# An antibody Fv against a helix and strand of a Chloroflexota nucleotidyltransferase domain

A binder for this site must meet several kinds of chemistry at once. A helix mixes charged side chains with small nonpolar ones and ends in a short loop, and beside it lies a strand bearing leucine and tyrosine. The problem is to cover the nonpolar patches while giving partners to the polar groups that lose their water on binding.

The target is a nucleotidyltransferase domain-containing protein from Chloroflexota: MSAAQKQGVSADTLNKIVEKLVALASPSKIILFGSNARGEATPRSDLDILVIERELTTQHAEALRLGRALRHFMLPIDLVVVSETQFNRYRQVPGTVYYNSQKEGRVLYAQ

The starting binder is an antibody Fv: VH: QVQLQESGPGLVKPSQTLSLTCTVSAYSITGEGLWNWIRQHPGKGLEWIGYINAGGNTFYNPSLKSRVTISRDTSKNQFSLKLSSVTAADTAVYYCARLGLSSPANSWGQGTTLTVSS VL: DIQMTQSPSSLSASVGDRVTITCRASQNVLNYLAWYQQKPGKVPKPLIYSASKLHSGVPSRFSGSGSGTDFTLTISSLQPEDVATYFCHQSFSRPFTFGAGTKLELK

Here is the predicted structure of the unmutated complex.
């Protein structure tokens, strides 16, 4: 049983979220991070998802657009959307979500 | 019940551009799923050509070396394939398909045979 | 690109036999693995999605298992109408790729 299934979010639900994101955007990678990736999630935990896109014009607008599309799942999804350039720039900086997702994240989708 | 139907020529001469259209009924191409083109060479397996997603983003198999364009006309609920500079190696049955990544969304057209011949 | 290697390339079996077909991915594809059945002159028919989930209308004698790199399609008791070629397909990473197929024949 996956950590997500055991802690309140099924693998099937994660797959549906990934499929929605791939249908609406151009992700090169989607990473589950935070407590769900570590197997430490509680029912109150956010579902932390990093979406890496090859090209990204406006991070905030894209995060809002994709977040709205995921609203129907009725889950506390914390969606972070970044370009590959931004991810690569900070993935080695301790304390960032990029560093933590690279070190402890679970890849849900890769191009 | 989503239905897909390929249309286009059955015979194309070398160096010409192949143009195929997939007409989709009973479901919108802006809905859930990936809208794919897939081909099958005579006596061989299946090769993914590319897809257009609900957002209109396109992705292509690198093996086709930028000879491919996939586009859509949402007002006609159609998506199309253009393959330029065809050779005999492009002879195949061409399918359009609605596919999910890990969901049960899965519908195929009946396929259309393309022969590249002088 | 992720290569999908199917084994065996062909096999013969009798009605009632348990048939096992394997698919190995060159890289981890998680559970983004599908199985298709194709009969001569026909379009591929989906059997399994998400490695182990049965498509609607597919007989329960079909099952899929595995995750990551090693996957198996099983027919628990072969029927005459199961004579076909079977393909695996990964949708984890673009380009999406298919196995070369396993041709199943009746003894």
């Amino acid at each position: 049983m996956s950590a997500a299934q055991k802690q309140g979010v099924s693998a099937d639900t994660l797959n549906k979220i990934v499929e929605k994101l791939v249908a609406l955007a151009s992700p090169s990678k989607i990473i589950l991070f935070g407590s769900n990736a570590r197997g430490e999630a509680t029912p109150r935990s956010d579902l932390d998802i990093l979406v890496i896109e090859r090209e990204l014009t406006t991070q905030h607008a894209e995060a809002l657009r994709l977040g709205r599309a995921l609203r129907h799942f009725m889950l506390p999804i914390d969606l972070v959307v970044v370009s590959e350039t931004q991810f690569n720039r900070y993935r080695q900086v301790p304390g960032t979500v990029y560093y933590n997702s690279q070190k402890e994240g679970r890849v849900l989708y890769a191009q | 019940q989503v239905q897909l139907q390929e249309s286009g020529p059955g015979l194309v001469k070398p160096s010409q551009t192949l143009s195929l259209t997939c007409t989709v009924s009973a479901y919108s191409i802006t809905g859930e799923g990936l809208w794919n083109w897939i081909r099958q060479h005579p006596g061989k397996g299946l090769e993914w050509i590319g897809y257009i997603n609900a957002g209109g983003n396109t992705f292509y198999n690198p093996s086709l070396k930028s000879r491919v364009t996939i586009s859509r006309d949402t007002s006609k609920n159609q998506f199309s394939l253009k393959l330029s500079s065809v050779t005999a190696a492009d002879t195949a049955v061409y399918y359009c398909a609605r596919l999910g990544l890990s969901s049960p969304a899965n519908s195929w057209g009946q396929g259309t045979t393309l022969t590249v011949s002088s | 690109d992720i290569q999908m290697t199917q084994s065996p390339s062909s096999l013969s079996a009798s009605v009632g036999d348990r048939v096992t077909i394997t698919c190995r991915a060159s890289q981890n594809v998680l559970n983004y693995l599908a199985w298709y059945q194709q009969k001569p002159g026909k379009v591929p028919k989906p059997l399994i999605y998400s490695a182990s989930k049965l498509h609607s209308g597919v007989p329960s004698r079909f099952s899929g298992s595995g995750s990551g790199t090693d996957f198996t399609l099983t027919i628990s008791s072969l029927q005459p109408e199961d004579v076909a070629t079977y393909f695996c397909h990964q949708s984890f990473s673009r380009p999406f790729t298919f196995g070369a197929g396993t041709k199943l024949e009746l003894k």

Every structure and binding effect described here is predicted by computation, and none has been measured in a laboratory. Residues are numbered sequentially along each chain, without a standard antibody scheme. Each mutant is made from the working design, the best so far, and compared with it.

## CDR-H2 and the end of the helix

Heavy-chain N57Y alters a CDR-H2 asparagine that only grazes target L24, A25 and S26, where the helix gives way to a loop. The mutant scores above the starting design and becomes the working design. The tyrosine packs against all three residues, and heavy-chain F59 gains contact with target R54, although light-chain S93 loses a hydrogen bond to the target A110 backbone. A broad ring probably covers this surface better than a short amide can.

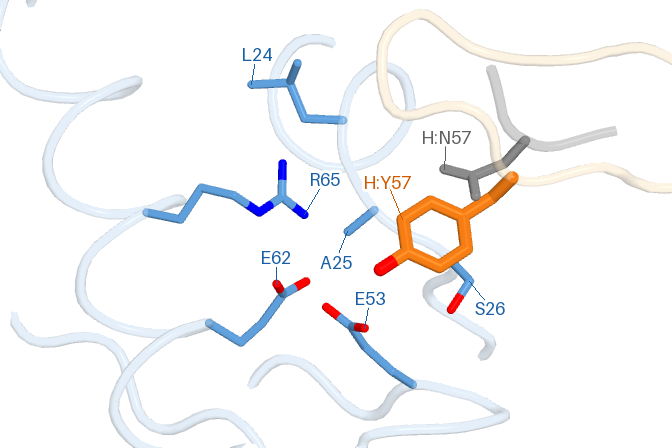
Heavy-chain N57Y near target L24, A25 and S26, with the old side chain gray, the new one orange and target residues blue. Here and below, any dashes link polar atoms that lie close in one sampled model; the text counts only contacts that most of the models share.

## Polar contacts from CDR-H3, CDR-L3 and CDR-H2

The next mutant is heavy-chain S103P + light-chain R94Y. The serine, in CDR-H3, hydrogen-bonds to target E19 through both side chain and backbone. The arginine, in CDR-L3, bonds to the target P27 backbone and both bonds to and packs on target Y109 and Q111, though it lies near the like charge of target R54. The pair scores far below the working design, and no reliable bound structure emerges. Proline has neither a hydroxyl nor a backbone NH to offer a carboxylate, and tyrosine cannot reproduce arginine's spread of donors. Either loss could be responsible.

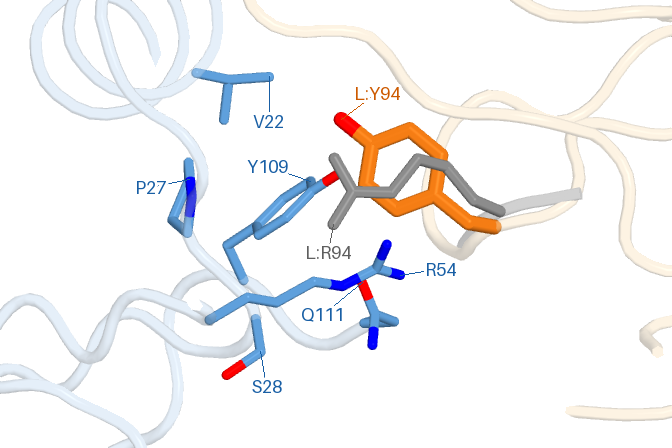
Light-chain R94Y laid onto the earlier design's pose, with target P27, R54, Y109 and Q111.

Heavy-chain N53V + light-chain R94W replaces the same arginine along with a CDR-H2 asparagine, which packs on target A23 and hydrogen-bonds to the backbone of target V22, A23 and A25. This mutant also scores far below the working design, with its placement on the target uncertain. Both substitutions trade polar groups for largely nonpolar ones, and their effects cannot be separated.

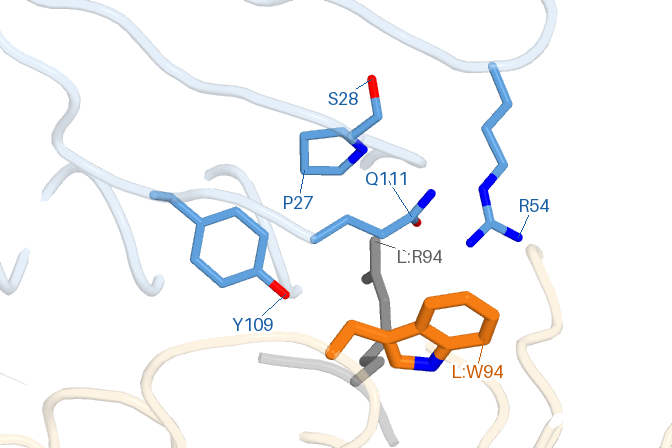
Light-chain R94W laid onto the earlier design's pose, with target P27, R54, Y109 and Q111.

Heavy-chain N53W changes that backbone-binding asparagine alone. It scores far below the working design and yields no trustworthy pose. The last turn of a helix has carbonyls with no partner inside the helix, and a compact amide can serve them. Tryptophan likely loses that geometry and may crowd the site too.

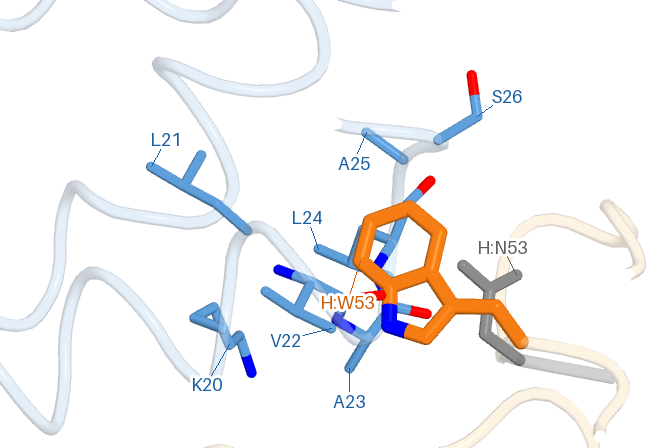
Heavy-chain N53W laid onto the earlier design's pose, with target V22, A23, L24 and A25.

## The face of the helix

In CDR-H1, heavy-chain G33S adds a side chain where glycine just brushes target A23. The mutant scores above the working design, so the serine is carried forward. It touches A23 no more than glycine does, but neighboring heavy-chain E32 now packs on target K20 and forms a salt bridge with it. Light-chain S93 regains its bond to the target A110 backbone, while light-chain R94 loses its bond to target Y109. The benefit seems indirect, perhaps because serine restricts the loop and positions the glutamate.

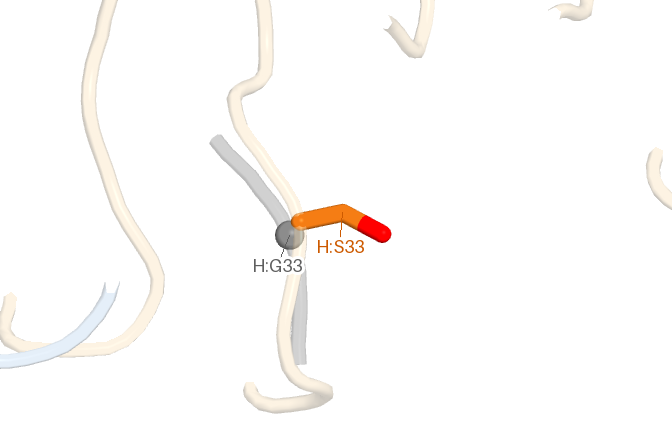
Heavy-chain G33S, with no target residue close enough to be drawn.

Heavy-chain S102N concerns a CDR-H3 serine that packs on target N15 and bonds to target E19 through its hydroxyl and backbone. Here the mutant scores below the working design. The asparagine makes only glancing contact with either residue, and heavy-chain S103 loses its backbone bond to E19. The larger side chain apparently disturbs the way this loop cradles the carboxylate.

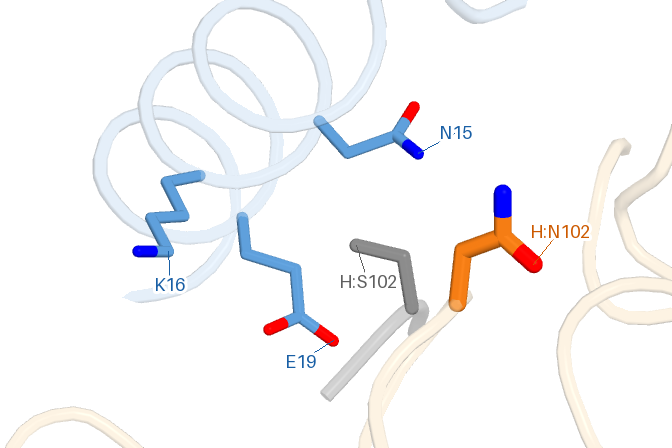
Heavy-chain S102N with target N15, K16 and E19.

Heavy-chain E32I removes the glutamate that packs on and pairs with target K20. The mutant scores level with the working design and is not adopted. Isoleucine gives up the salt bridge but packs on both K20 and target L24, so added nonpolar contact may offset the lost charge pair.

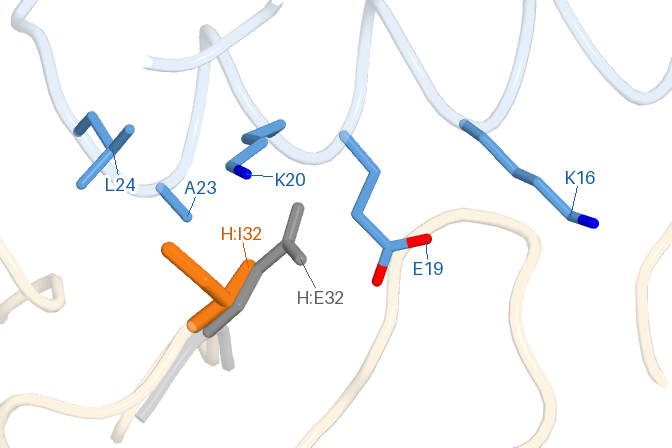
Heavy-chain E32I with target K20, A23 and L24.

## Contacts with the target backbone

Light-chain Y32A truncates a CDR-L1 tyrosine that hydrogen-bonds to target N15 in the helix and to the backbone of target L108 in the strand. It scores far below the working design, and the complex can no longer be modelled with confidence. Alanine lacks both the reach and the hydroxyl, which suggests that the tyrosine is an anchor between these two elements.

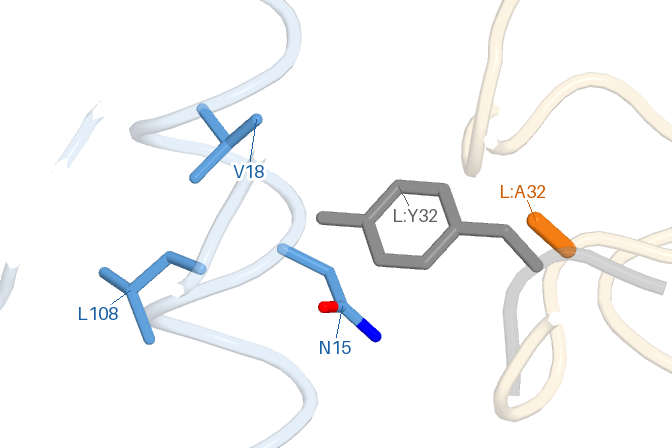
Light-chain Y32A with target N15, V18 and L108.

Heavy-chain N53I returns to the asparagine bonded to the backbone of target V22, A23 and A25. The result is far below the working design, again without a dependable pose. Isoleucine is much nearer asparagine in size than tryptophan is, so bulk alone is an unlikely explanation. Valine, tryptophan and isoleucine all lack the amide, which is probably what this position needs.

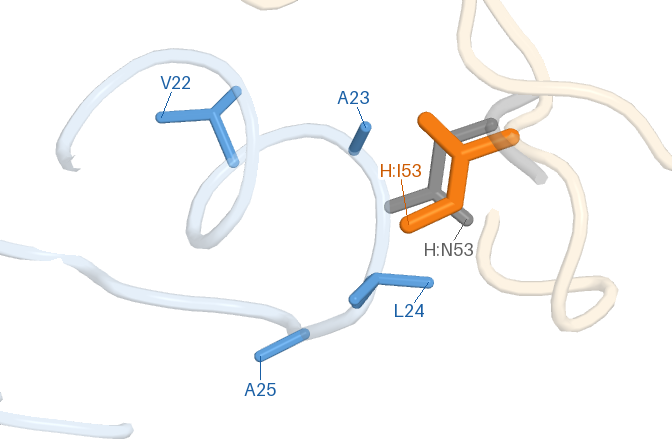
Heavy-chain N53I laid onto the earlier design's pose, with target V22, A23, L24 and A25.

## The surface around target L24

Heavy-chain E32I + Y57S replaces both the partner of target K20 and the tyrosine lying on target L24, A25 and S26. Together they score far below the working design. The isoleucine again packs on K20 and L24, while the serine bonds to S26 but loses the ring's packing. Since E32I alone is neutral in the same background, Y57S is the likely cause: a hydrogen bond does not seem to replace the covered surface.

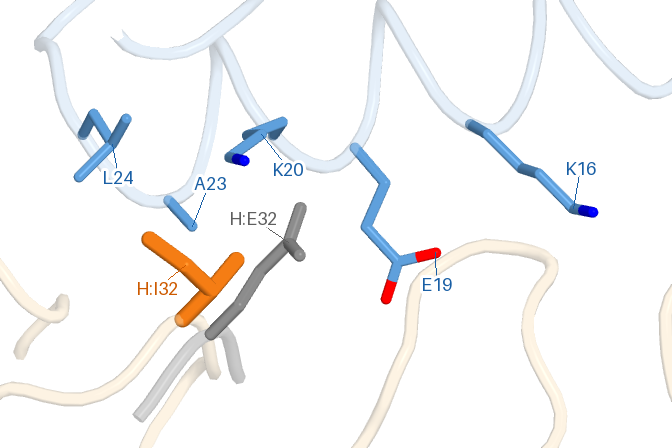
Heavy-chain E32I with target K20, A23 and L24.

Heavy-chain Y57M + G100A changes that tyrosine and a CDR-H3 glycine at the fringe of target E19. This pair scores far below the working design as well. Methionine keeps contact with target A25 and S26 but not L24, and alanine remains marginal to E19. Heavy-chain S103 loses its backbone bond to E19, though light-chain R94 recovers its bond to target Y109. Poorer coverage at position 57, a disturbed CDR-H3, or both could be at fault.

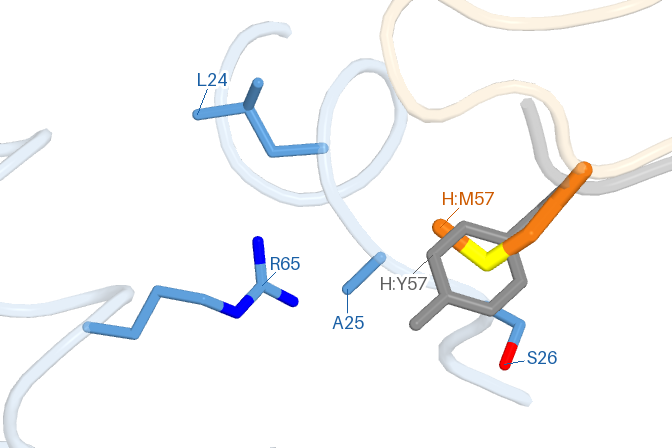
Heavy-chain Y57M with target L24, A25 and S26.

In heavy-chain G55A + light-chain N31S, the CDR-H2 glycine starts with a backbone-to-backbone bond to target A23, and the CDR-L1 asparagine with a hydrogen bond to target N15. The mutant scores above the working design, and both substitutions are kept. Alanine packs on target L24 in place of the backbone bond, while serine hardly reaches N15. A methyl group against leucine is a plausible gain, but neither substitution is tested alone.

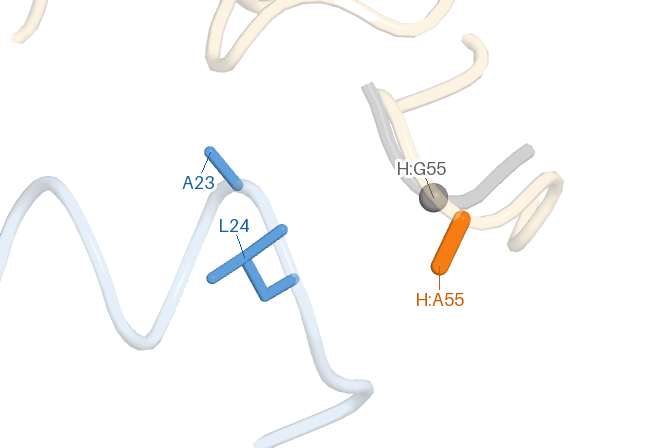
Heavy-chain G55A with target A23 and L24.

## The heavy-chain loops around the helix

Heavy-chain T58I + S102N combines a CDR-H2 threonine that has no stable target contact with the serine that touches target N15 and bonds to target E19. The combination scores below the working design. Isoleucine finds no lasting contact, and asparagine now bonds to and packs on N15 but lets go of E19. Heavy-chain L101 loses its packing on E19, heavy-chain S103 its backbone bond to E19, and heavy-chain E32 its packing on target L24, while heavy-chain A55 gains a backbone bond to target A23. As with S102N alone, a looser hold on E19 is the likely cost, although T58I may contribute.

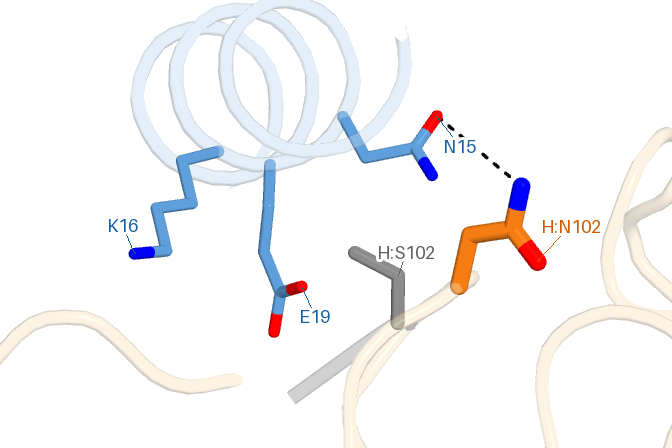
Heavy-chain S102N with target N15, K16 and E19.

Heavy-chain G31D places a charge at a CDR-H1 position with no persistent target contact. It scores about even with the working design and is left out. The aspartate finds no partner either, and presumably stays in water. Light-chain F92 picks up packing on target L108, without evident benefit.

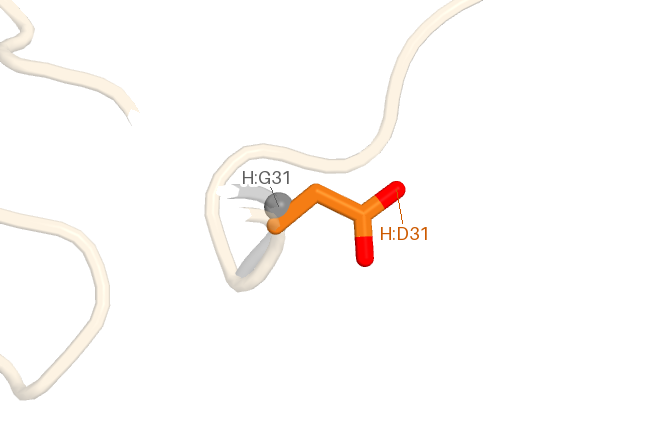
Heavy-chain G31D, with no target residue close enough to be drawn.

## The light chain along the strand

Light-chain F92Y adds a hydroxyl to the CDR-L3 ring that packs on target Y109 and A110. The mutant scores on a par with the working design, which keeps its phenylalanine. Tyrosine makes the same contacts, suggesting that the ring does the work and the hydroxyl is merely tolerated.

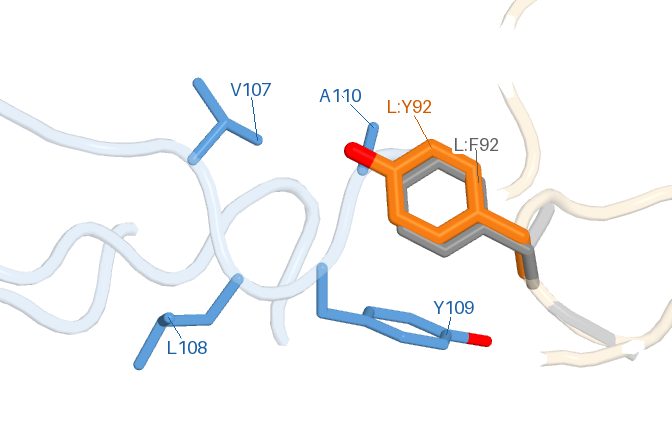
Light-chain F92Y with target L108, Y109 and A110.

Light-chain V29I + F96R changes a CDR-L1 valine with no regular target contact and a CDR-L3 phenylalanine that skims target Y109. This mutant scores above the working design and replaces it. Neither new side chain contacts the target steadily, yet light-chain Y32 gains packing on target N15, and light-chain F92 on target L108. The loops may settle differently, but the contacts do not show which substitution helps or why.

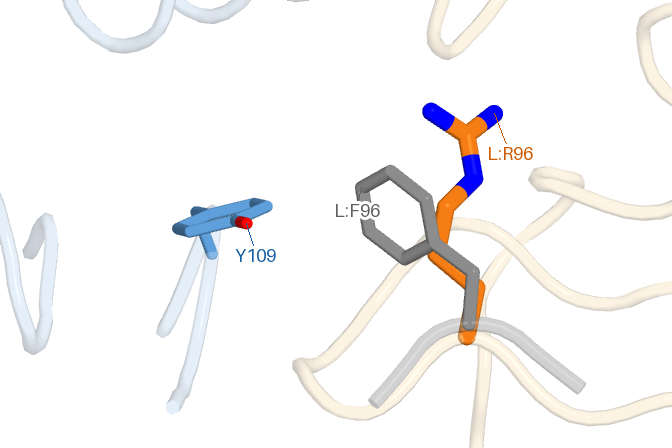
Light-chain F96R with target Y109.

## The charge pair with target K20

Heavy-chain E32D shortens the glutamate that packs on target K20 and L24 and forms a salt bridge with K20. It scores below the working design. Aspartate retains all of these contacts, so they do not explain the drop. Given that isoleucine is tolerated, nonpolar surface may matter here more than charge alone.

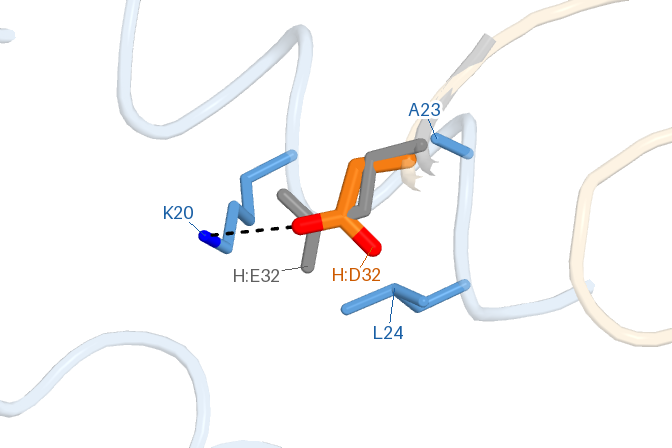
Heavy-chain E32D with target K20, A23 and L24.

## The assembled interface

The best design carries heavy-chain G33S + G55A + N57Y and light-chain V29I + N31S + F96R. It scores far above the starting design, and its interface is predicted with confidence.

Its sequence is: VH: QVQLQESGPGLVKPSQTLSLTCTVSAYSITGESLWNWIRQHPGKGLEWIGYINAAGYTFYNPSLKSRVTISRDTSKNQFSLKLSSVTAADTAVYYCARLGLSSPANSWGQGTTLTVSS VL: DIQMTQSPSSLSASVGDRVTITCRASQNILSYLAWYQQKPGKVPKPLIYSASKLHSGVPSRFSGSGSGTDFTLTISSLQPEDVATYFCHQSFSRPRTFGAGTKLELK

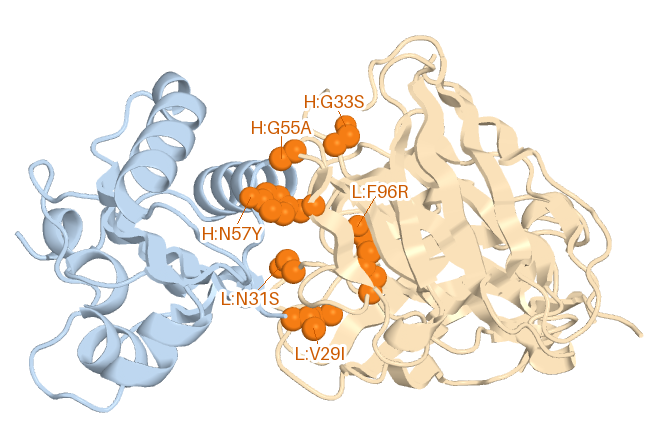
The whole final complex, with the target pale blue, the binder pale orange and side chains that differ from the start as orange spheres.

The predictions favor a set of closely fitted polar anchors. Heavy-chain position 53 needs asparagine for the target backbone at the end of the helix. Small serines at heavy-chain 102 and 103, with the backbone of heavy-chain L101, hold target E19. Light-chain Y32 supplies a long, hydroxyl-bearing ring for target N15. Light-chain R94 bonds to the target P27 backbone and to target Y109, and appears worth keeping, although it is never changed alone.

Around these anchors, the predictions favor packing: tyrosine at heavy-chain 57 over target A25 and S26, and phenylalanine or tyrosine at light-chain 92 along target L108 to A110. Alanine suits heavy-chain 55 beside target L24, with the credit shared with light-chain N31S. Heavy-chain 32 accepts glutamate or isoleucine against target K20 and L24. Serine at heavy-chain 33 and the light-chain V29I + F96R pair seem to help indirectly.

The changes to avoid are nonpolar replacements for heavy-chain N53, truncation of light-chain Y32 or heavy-chain Y57, aspartate at heavy-chain 32, and CDR-H3 substitutions that loosen the modelled grip on target E19.